Biochemist: The target is a DUF2543 family protein from Vibrio: MNESRTPQQNELMDKYYRPVNGSQQRSYDARTDLESHIMKVISKLEYSIDLFDDAIFSATEELESIDMDGQRKEDLLEVIHSLECDKSDFENQKICIERGMEEMCDRFEIETD

The starting binder is this nanobody: QVQLVESGGGLVQAGGSLRLSCGASGTTLSNAYVGWYRQASGKQRELVASIYGETHIRYADSVKGRFTISRDNAKNTVYLQMNSLKPEDTAVYYCKALHFVGGSLLEYWGQGTQVTVSS

In silico complex, binder last:
Amino acid sequence: MNESRTPQQNELMDKYYRPVNGSQQRSYDARTDLESHIMKVISKLEYSIDLFDDAIFSATEELESIDMDGQRKEDLLEVIHSLECDKSDFENQKICIERGMEEMCDRFEIETD
Amino acid sequence: QVQLVESGGGLVQAGGSLRLSCGASGTTLSNAYVGWYRQASGKQRELVASIYGETHIRYADSVKGRFTISRDNAKNTVYLQMNSLKPEDTAVYYCKALHFVGGSLLEYWGQGTQVTVSS
Repeated sequence: MNESRTPQQNELMDKYYRPVNGSQQRSYDARTDLESHIMKVISKLEYSIDLFDDAIFSATEELESIDMDGQRKEDLLEVIHSLECDKSDFENQKICIERGMEEMCDRFEIETD
Repeated sequence: QVQLVESGGGLVQAGGSLRLSCGASGTTLSNAYVGWYRQASGKQRELVASIYGETHIRYADSVKGRFTISRDNAKNTVYLQMNSLKPEDTAVYYCKALHFVGGSLLEYWGQGTQVTVSS
């Protein structure tokens, strides 16, 4: 079809496609920008989860250095529990965001890296 | 029923190598703090190496650079690769796992495996 168009047909194609072509590109750019921002959020969640793991590891090392039961040991166990709960919340947030991104990419056939 | 089983101990000459394994059944080690401990005759048990998650590893100063702790989640096993062994490394080696479940600490020990380093 397009290969055999006359100059007049080309002018009409350009006239009526110009608004649509621009809008299509802006929609694609907006989705690509959204994907990029989502990946940055996932990376920040991963960094936070690693910081929780650092804290849990260090607190567990201190817990193992305590020879006797006592208030210090009980306090450490409460802190470790709080850290584990907060880590779990971040892991769940990450899973939810990852699932939402996969659904978006599947629906719009966007490659994810 | 949770069970930790150490293996890979034995007699080796100074400068030699051994690989210890800690296999678990009834629990998973991938979400646990796992430590290797050793106890020489007449001495207190001491932490040798620990691992938590993918990247959190610590070594006692006396073994740093010679021992490597690692985890194989597919086999539910934690390893201790011991290189450049010295007579002072002679001990019974124990695997310990700590699980934090619902605000409680669950602690599991293996039976131990003997490592003897001859001069």

Structural biologist: Every structure and every effect on binding here is a computational prediction, with nothing measured.

Biochemist: The first variant has F100L and G103R. Binder F100 packs against target T60, I80 and E84, and the G103 backbone hydrogen-bonds to target H81. Is it predicted to bind less well than the starting design?

Structural biologist: Yes, weaker binding is predicted, so the starting design remains the parent. No reliable pose emerges. Leucine may fill the ring's space poorly, but either change could be responsible.

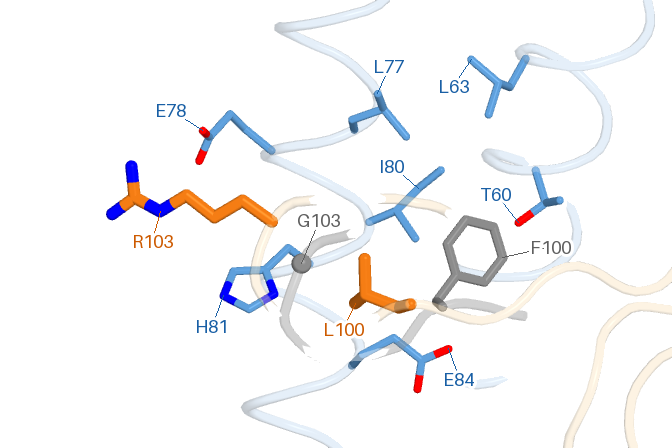
F100L and G103R near target T60, I80 and H81, with old side chains gray, new ones orange and target residues blue. Only one of the repeated predictions is pictured each time, with dashes for its possible hydrogen bonds; the text counts only contacts that most of the models share.

Biochemist: Binder R58 lies against target F57 and forms a salt bridge with E61, while binder G102 grazes target H81. Is the R58Q, G102A variant a weaker or stronger partner?

Structural biologist: Weaker, the prediction suggests, so the parent stays. The variant's placement is uncertain, but glutamine lacks the charge for that salt bridge, a plausible cost.

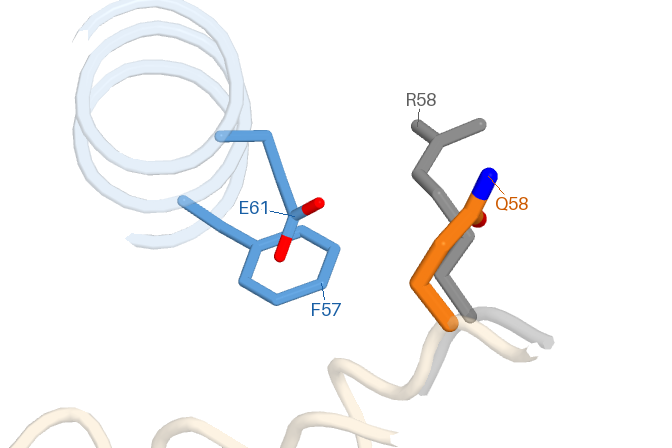
R58Q beside target F57 and E61.

Biochemist: Binder S50 hydrogen-bonds to target E61, and binder Y52 rests on target D53, I56 and F57. Would you expect S50R with Y52T to loosen the hold?

Structural biologist: Yes, the predicted hold loosens greatly, and both are dropped. With no trustworthy pose, I can only suggest that arginine crowds a small site or threonine covers too little.

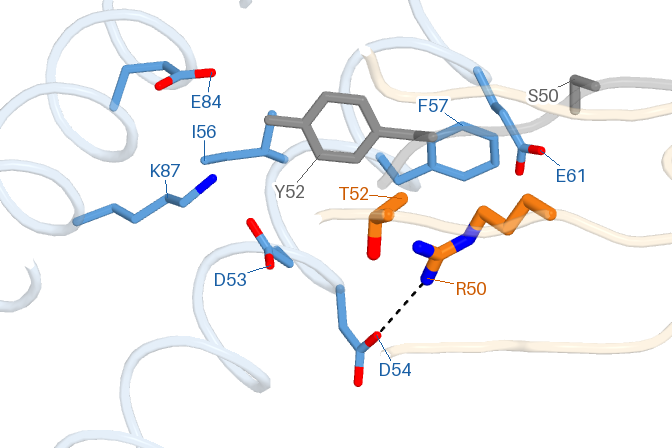
S50R and Y52T near target D53, I56, F57 and E61.

Biochemist: Binder H56, in CDR2, touches target D53, D54 and F57, hydrogen-bonding to D54. Binder G103, in CDR3, has its backbone bond to target H81. Is H56N with G103R expected to bind less well than the parent?

Structural biologist: No, better binding is predicted, and this becomes the parent. N56 keeps a hydrogen bond to D54 and contact with F57. R103 packs against target H81 and E78, forming a salt bridge with the latter. Binder G102 now bonds to H81 through its backbone, and binder F100 reaches target L77. The new charge pair may help, though neither change is tested alone.

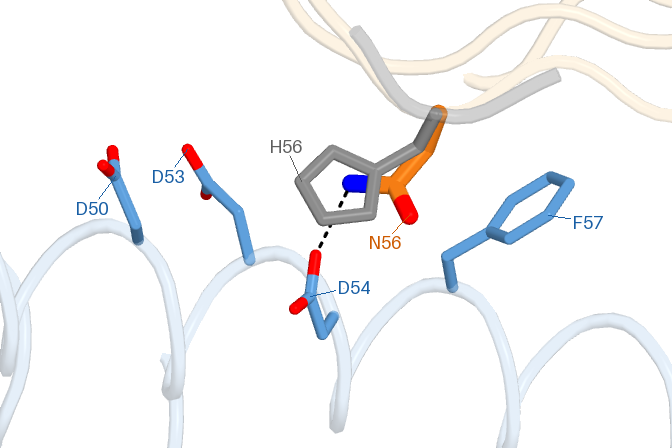
H56N among target D53, D54 and F57.

Biochemist: Binder F100 now contacts target T60, L63, L77, I80 and E84, while binder L105 only brushes L63 and L77. Do F100I and L105E make a weaker or stronger partner?

Structural biologist: Far weaker, by prediction, and neither is kept. The complex is poorly defined, but losing the ring and putting a charge near two leucines could both disturb a largely hydrophobic patch.

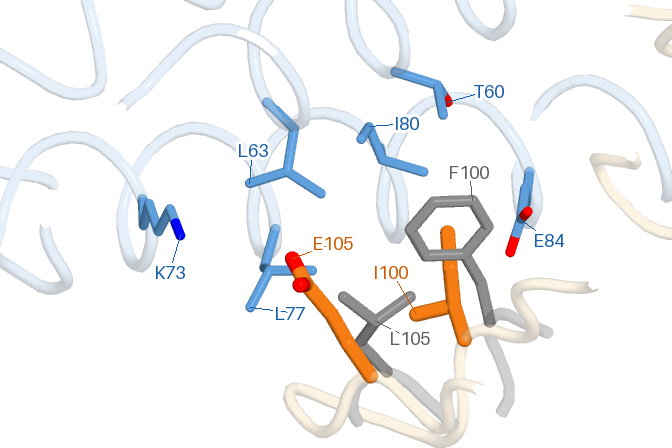
F100I and L105E, overlaid on the parent's pose, near target L63, L77 and I80.

Biochemist: Y52L replaces the binder ring on target I56 and F57, and F100E the one on target L77 and I80. Would the pair loosen the hold?

Structural biologist: Yes, the modelled hold is much looser, so the parent stands. No dependable arrangement appears. Glutamate probably suits neither the hydrophobic patch nor the neighbouring target E84.

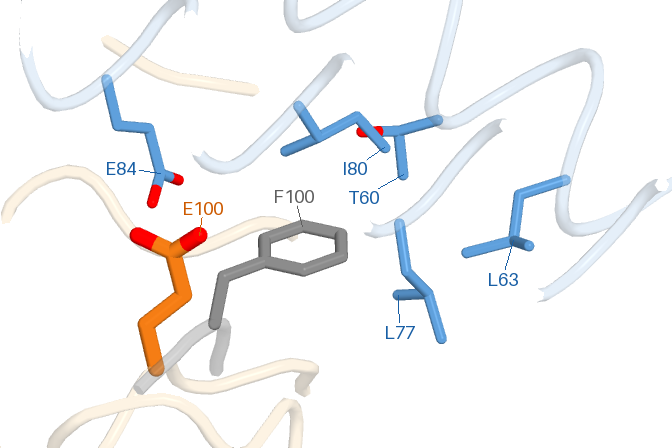
F100E, overlaid on the parent's pose, near target L77, I80 and E84.

Biochemist: Binder N56 contacts target D54 and F57, and the binder's G102 backbone bonds to target H81. Is weaker binding expected from N56Y with G102S?

Structural biologist: Yes, far weaker binding is predicted, and both are discarded. Yet Y56 packs against target D53, D54 and F57 and hydrogen-bonds to the backbone of D50 and D54, while S102 keeps the H81 bond. The contacts don't explain the loss.

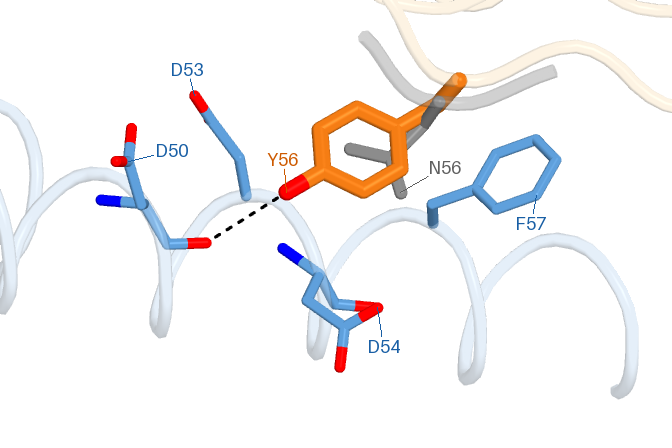
N56Y among target D50, D53, D54 and F57.

Biochemist: Binder Y33, in CDR1, covers target F57, T60 and E61 and hydrogen-bonds to E61. Binder Y52 also leans on F57. Is the Y33N, Y52N variant weaker or stronger?

Structural biologist: Much weaker in the prediction, so both tyrosines stay. Its position is unresolved, but two small polar side chains probably cannot replace the rings around F57.

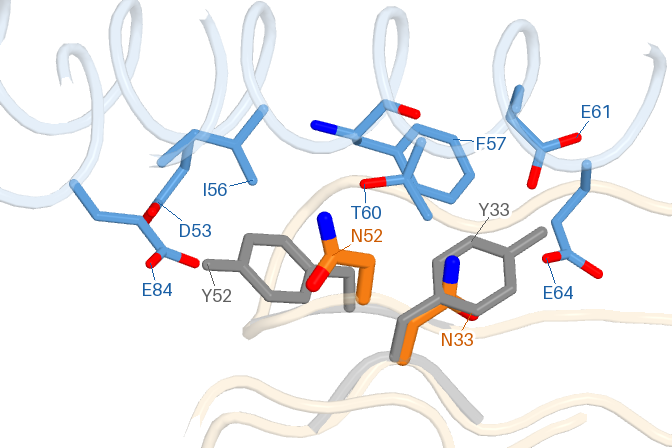
Y33N and Y52N, overlaid on the parent's pose, near target I56, F57 and E61.

Biochemist: Would Y52V with R103I loosen the hold? Binder Y52 sits on target D53, I56 and F57, and binder R103 pairs with target E78.

Structural biologist: Yes, it is expected to loosen sharply, and the parent is retained. The new contacts are uncertain, though valine offers less surface and isoleucine cannot form a salt bridge.

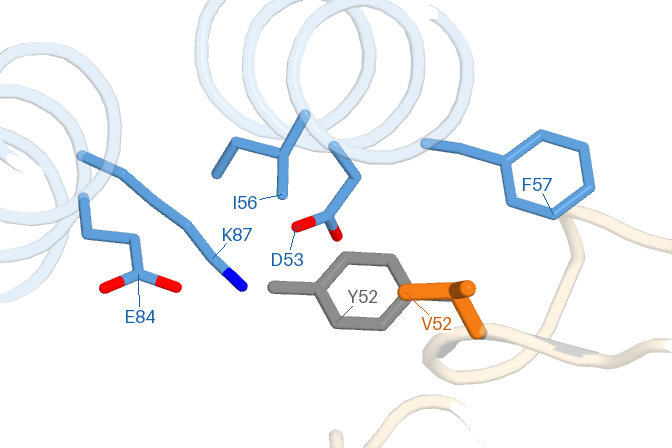
Y52V, overlaid on the parent's pose, near target D53, I56 and F57.

Biochemist: Y52L removes that same ring, now alongside G102H, where the binder backbone bonds to target H81. Is this predicted to bind less well?

Structural biologist: Yes, weaker binding is expected, and neither carries forward. L52 still touches target I56 and F57 but loses D53, and H102 makes no lasting contact. Either loss could matter.

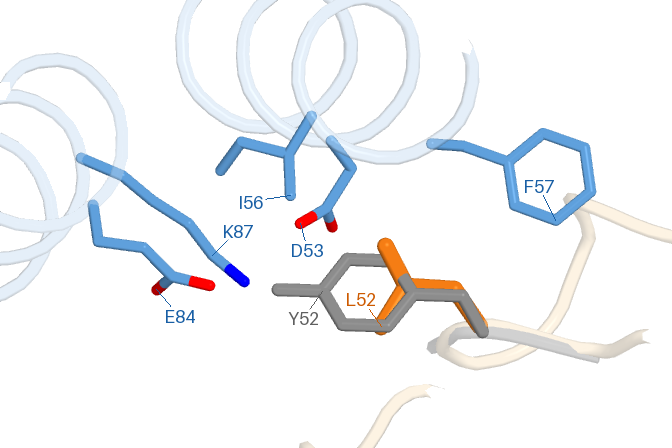
Y52L beside target D53, I56 and F57.

Biochemist: Binder N56 bonds to target D54, and binder R103 lies along target E78 and H81. Do N56Y and R103G give a weaker or stronger partner?

Structural biologist: A far weaker one, as modelled, leaving the parent in place. There is no convincing pose. Glycine gives up the salt bridge, and since both variants with Y56 fare badly, its bulk may also hurt.

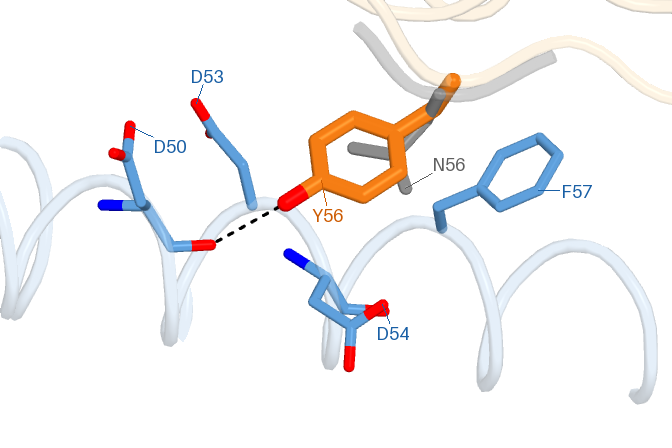
N56Y near target D53, D54 and F57.

Biochemist: Would you expect F100R with G102P to loosen the hold? Binder F100 occupies the patch around target I80, and binder G102 bonds to target H81.

Structural biologist: Yes, the computed hold loosens greatly, so both are set aside. The binder isn't placed reliably. Arginine may be too polar for the patch, and proline could distort the loop.

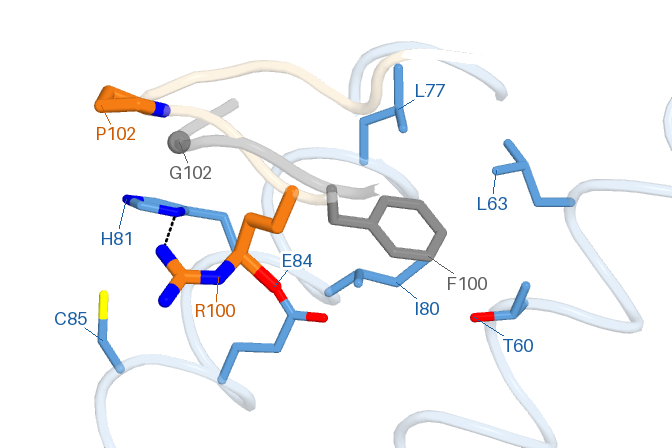
F100R and G102P near target L77, I80, H81 and E84.

Biochemist: Y52H and R103Q alter the binder's contacts with target I56 and F57, and with E78 and H81, respectively. Is weaker binding expected?

Structural biologist: Yes, much weaker binding is predicted, and the parent holds. The geometry is unclear, but histidine's smaller, more polar ring and glutamine's lack of charge are both candidate causes.

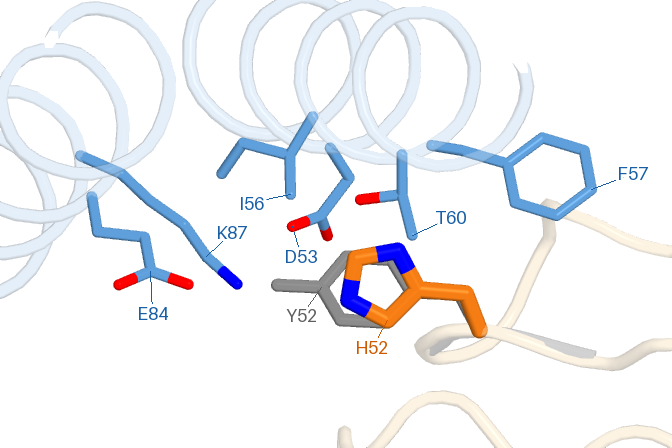
Y52H, overlaid on the parent's pose, near target D53, I56 and F57.

Biochemist: Binder Y33 and Y52 both press on target F57. Is the Y33V, Y52W variant a weaker or stronger partner?

Structural biologist: Far weaker, it appears from the prediction, and it isn't kept. No clear binding mode emerges. Valine cannot supply the hydrogen bond to target E61, and tryptophan may be too large.

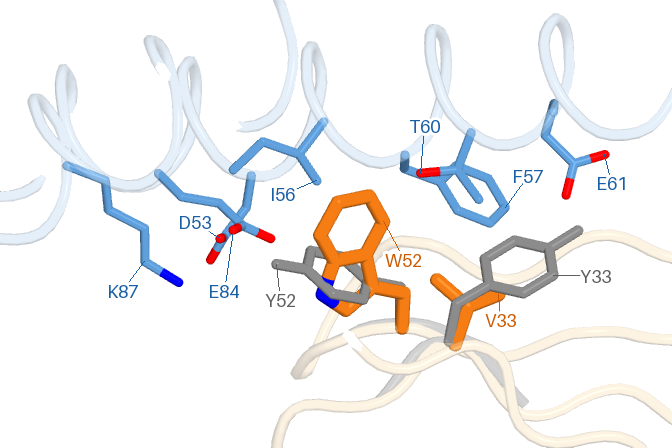
Y33V and Y52W, overlaid on the parent's pose, near target F57, T60 and E61.

Biochemist: Binder G53 and T55, in CDR2, have no consistent contact with the target. Would G53K with T55R loosen the hold?

Structural biologist: No, the predicted hold tightens, making this the parent. R55 forms salt bridges with target D50 and D54. K53 packs against target D53, although near the like-charged target K87, and binder R103 gains a hydrogen bond to target H81. Positive charge likely complements this cluster of aspartates.

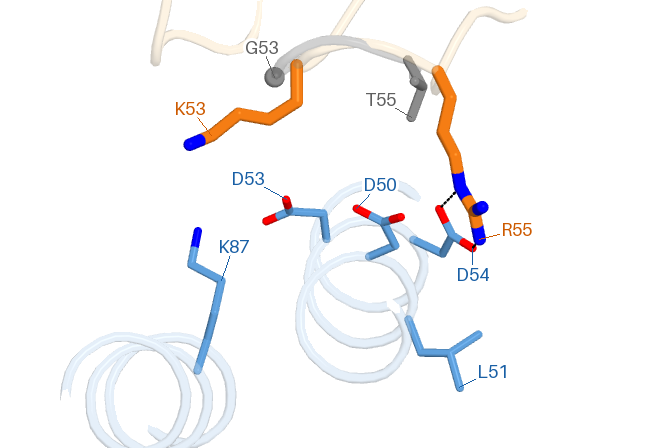
G53K and T55R near target D50, D53, D54 and K87.

Biochemist: Binder H99 makes no stable contact, while binder F100 still meets target T60, L63, L77, I80 and E84. Is H99L with F100Y predicted to bind less well?

Structural biologist: No, comparable binding is expected, so the parent is unchanged. L99 stays unengaged. Y100 hydrogen-bonds to T60 but packs only against T60 and I80, and binder R103 loses its packing on target E78 and its hydrogen bond to H81. Gains and losses may cancel.

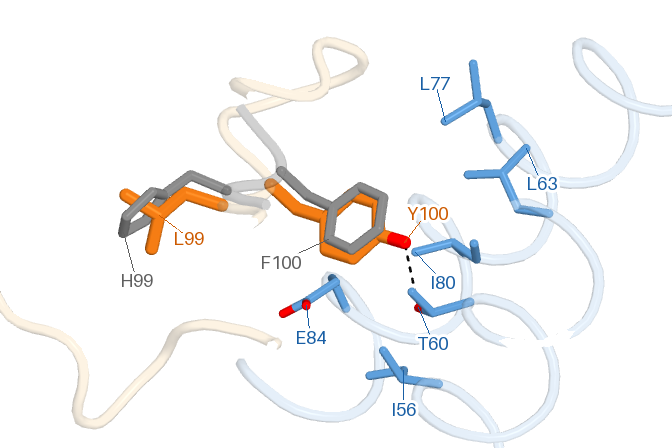
H99L and F100Y with target T60, L77 and I80.

Biochemist: F100Y returns at that patch with E54P, where binder E54 has no steady target partner. Is this variant weaker or stronger?

Structural biologist: Stronger, by prediction, and it becomes the parent. Y100 hydrogen-bonds to target T60 while also packing against L77, I80 and E84, though binder R103 loses its hydrogen bond to target H81. P54 makes no regular contact, but may stiffen CDR2 or help by removing a negative charge near the target's aspartates. Neither change is isolated.

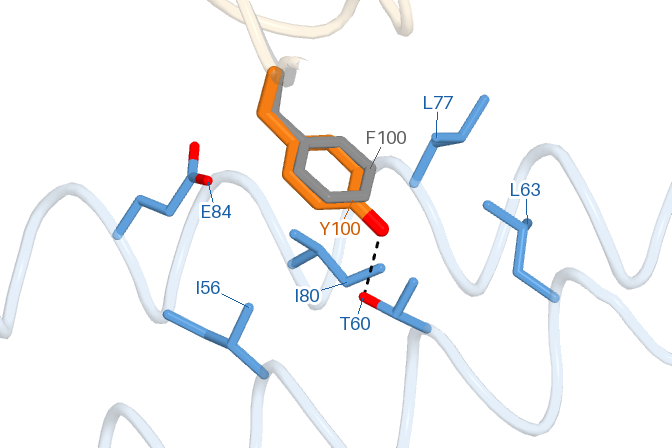
F100Y among target T60, L77, I80 and E84.

Biochemist: Neither binder T28, in CDR1, nor H99, in CDR3, reliably touches the target. Would T28I with H99L loosen the hold?

Structural biologist: No, the modelled hold is about the same, and the parent stays. Binder L105 now rests on target L77, but neither new side chain engages, which probably explains the indifference.

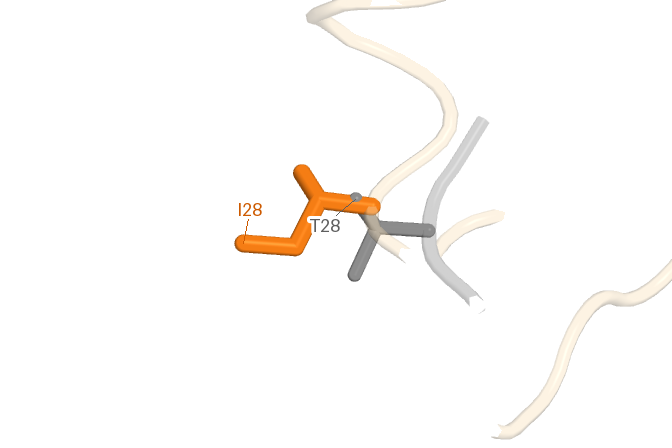
T28I, with no target residue close enough to draw.

Biochemist: Binder N56 hydrogen-bonds to target D54, and binder Y100 to target T60 amid its packing contacts. Is weaker binding expected from N56L with Y100Q?

Structural biologist: Yes, far weaker binding is predicted, so neither is adopted. L56 touches target D53, D54 and F57 without the hydrogen bond, and Q100 trades the ring's contacts for a bond to target H81. Binder Y52, R55 and L105 gain contacts with target K87, the D50 backbone and L77, respectively, apparently too little to compensate.

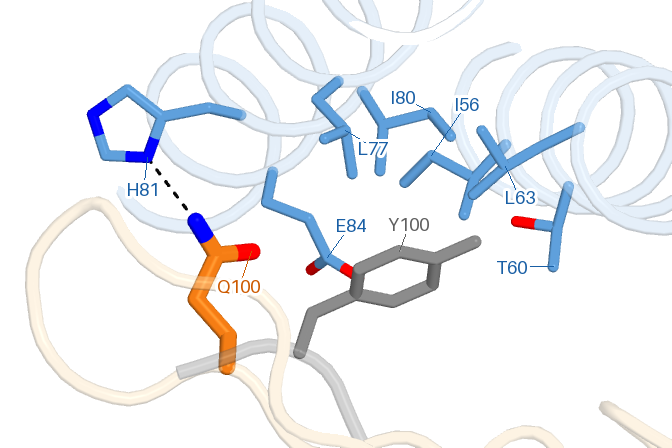
Y100Q near target T60, I80, H81 and E84.

Biochemist: Which design comes out best overall?

Structural biologist: The one carrying G53K, E54P, T55R, H56N, F100Y and G103R: QVQLVESGGGLVQAGGSLRLSCGASGTTLSNAYVGWYRQASGKQRELVASIYKPRNIRYADSVKGRFTISRDNAKNTVYLQMNSLKPEDTAVYYCKALHYVGRSLLEYWGQGTQVTVSS

It is predicted to bind far better than the start, with moderate confidence in its interface.

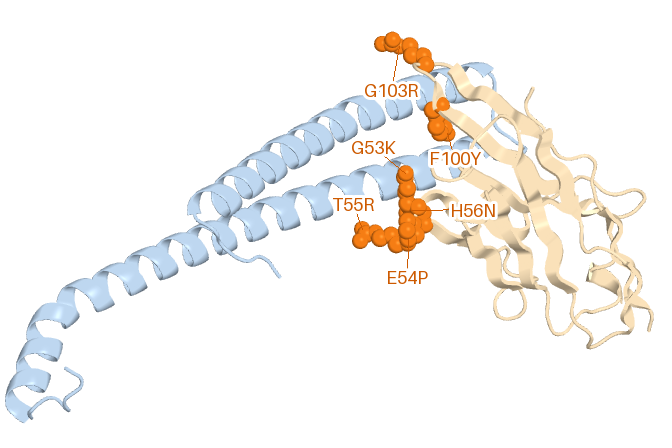
The final complex, with the target pale blue, the binder pale orange and side chains that differ from the start as orange spheres.

Biochemist: What does this target want from a binder?

Structural biologist: The predictions favor aromatic rings on the hydrophobic parts of its helices, and positive charges or hydrogen-bond donors facing its acids. Binder Y33 and Y52 pack around target F57, while tyrosine or phenylalanine at binder position 100 covers target T60, L77 and I80.

Around them, binder R55 pairs with target D50 and D54, binder R58 with target E61, and binder K96 and R103 with target E64 and E78, respectively. The small polar binder residues S50 and N56 bond to target E61 and D54, and the favored CDR2 also carries K53 and P54.

The predictions disfavor replacing Y33 or Y52, putting a nonaromatic residue at 100, placing tyrosine or leucine at 56, and removing the salt-bridging arginines at 58 or 103. Because the changes all come in pairs, that overall pattern is firmer than the verdict on any single substitution.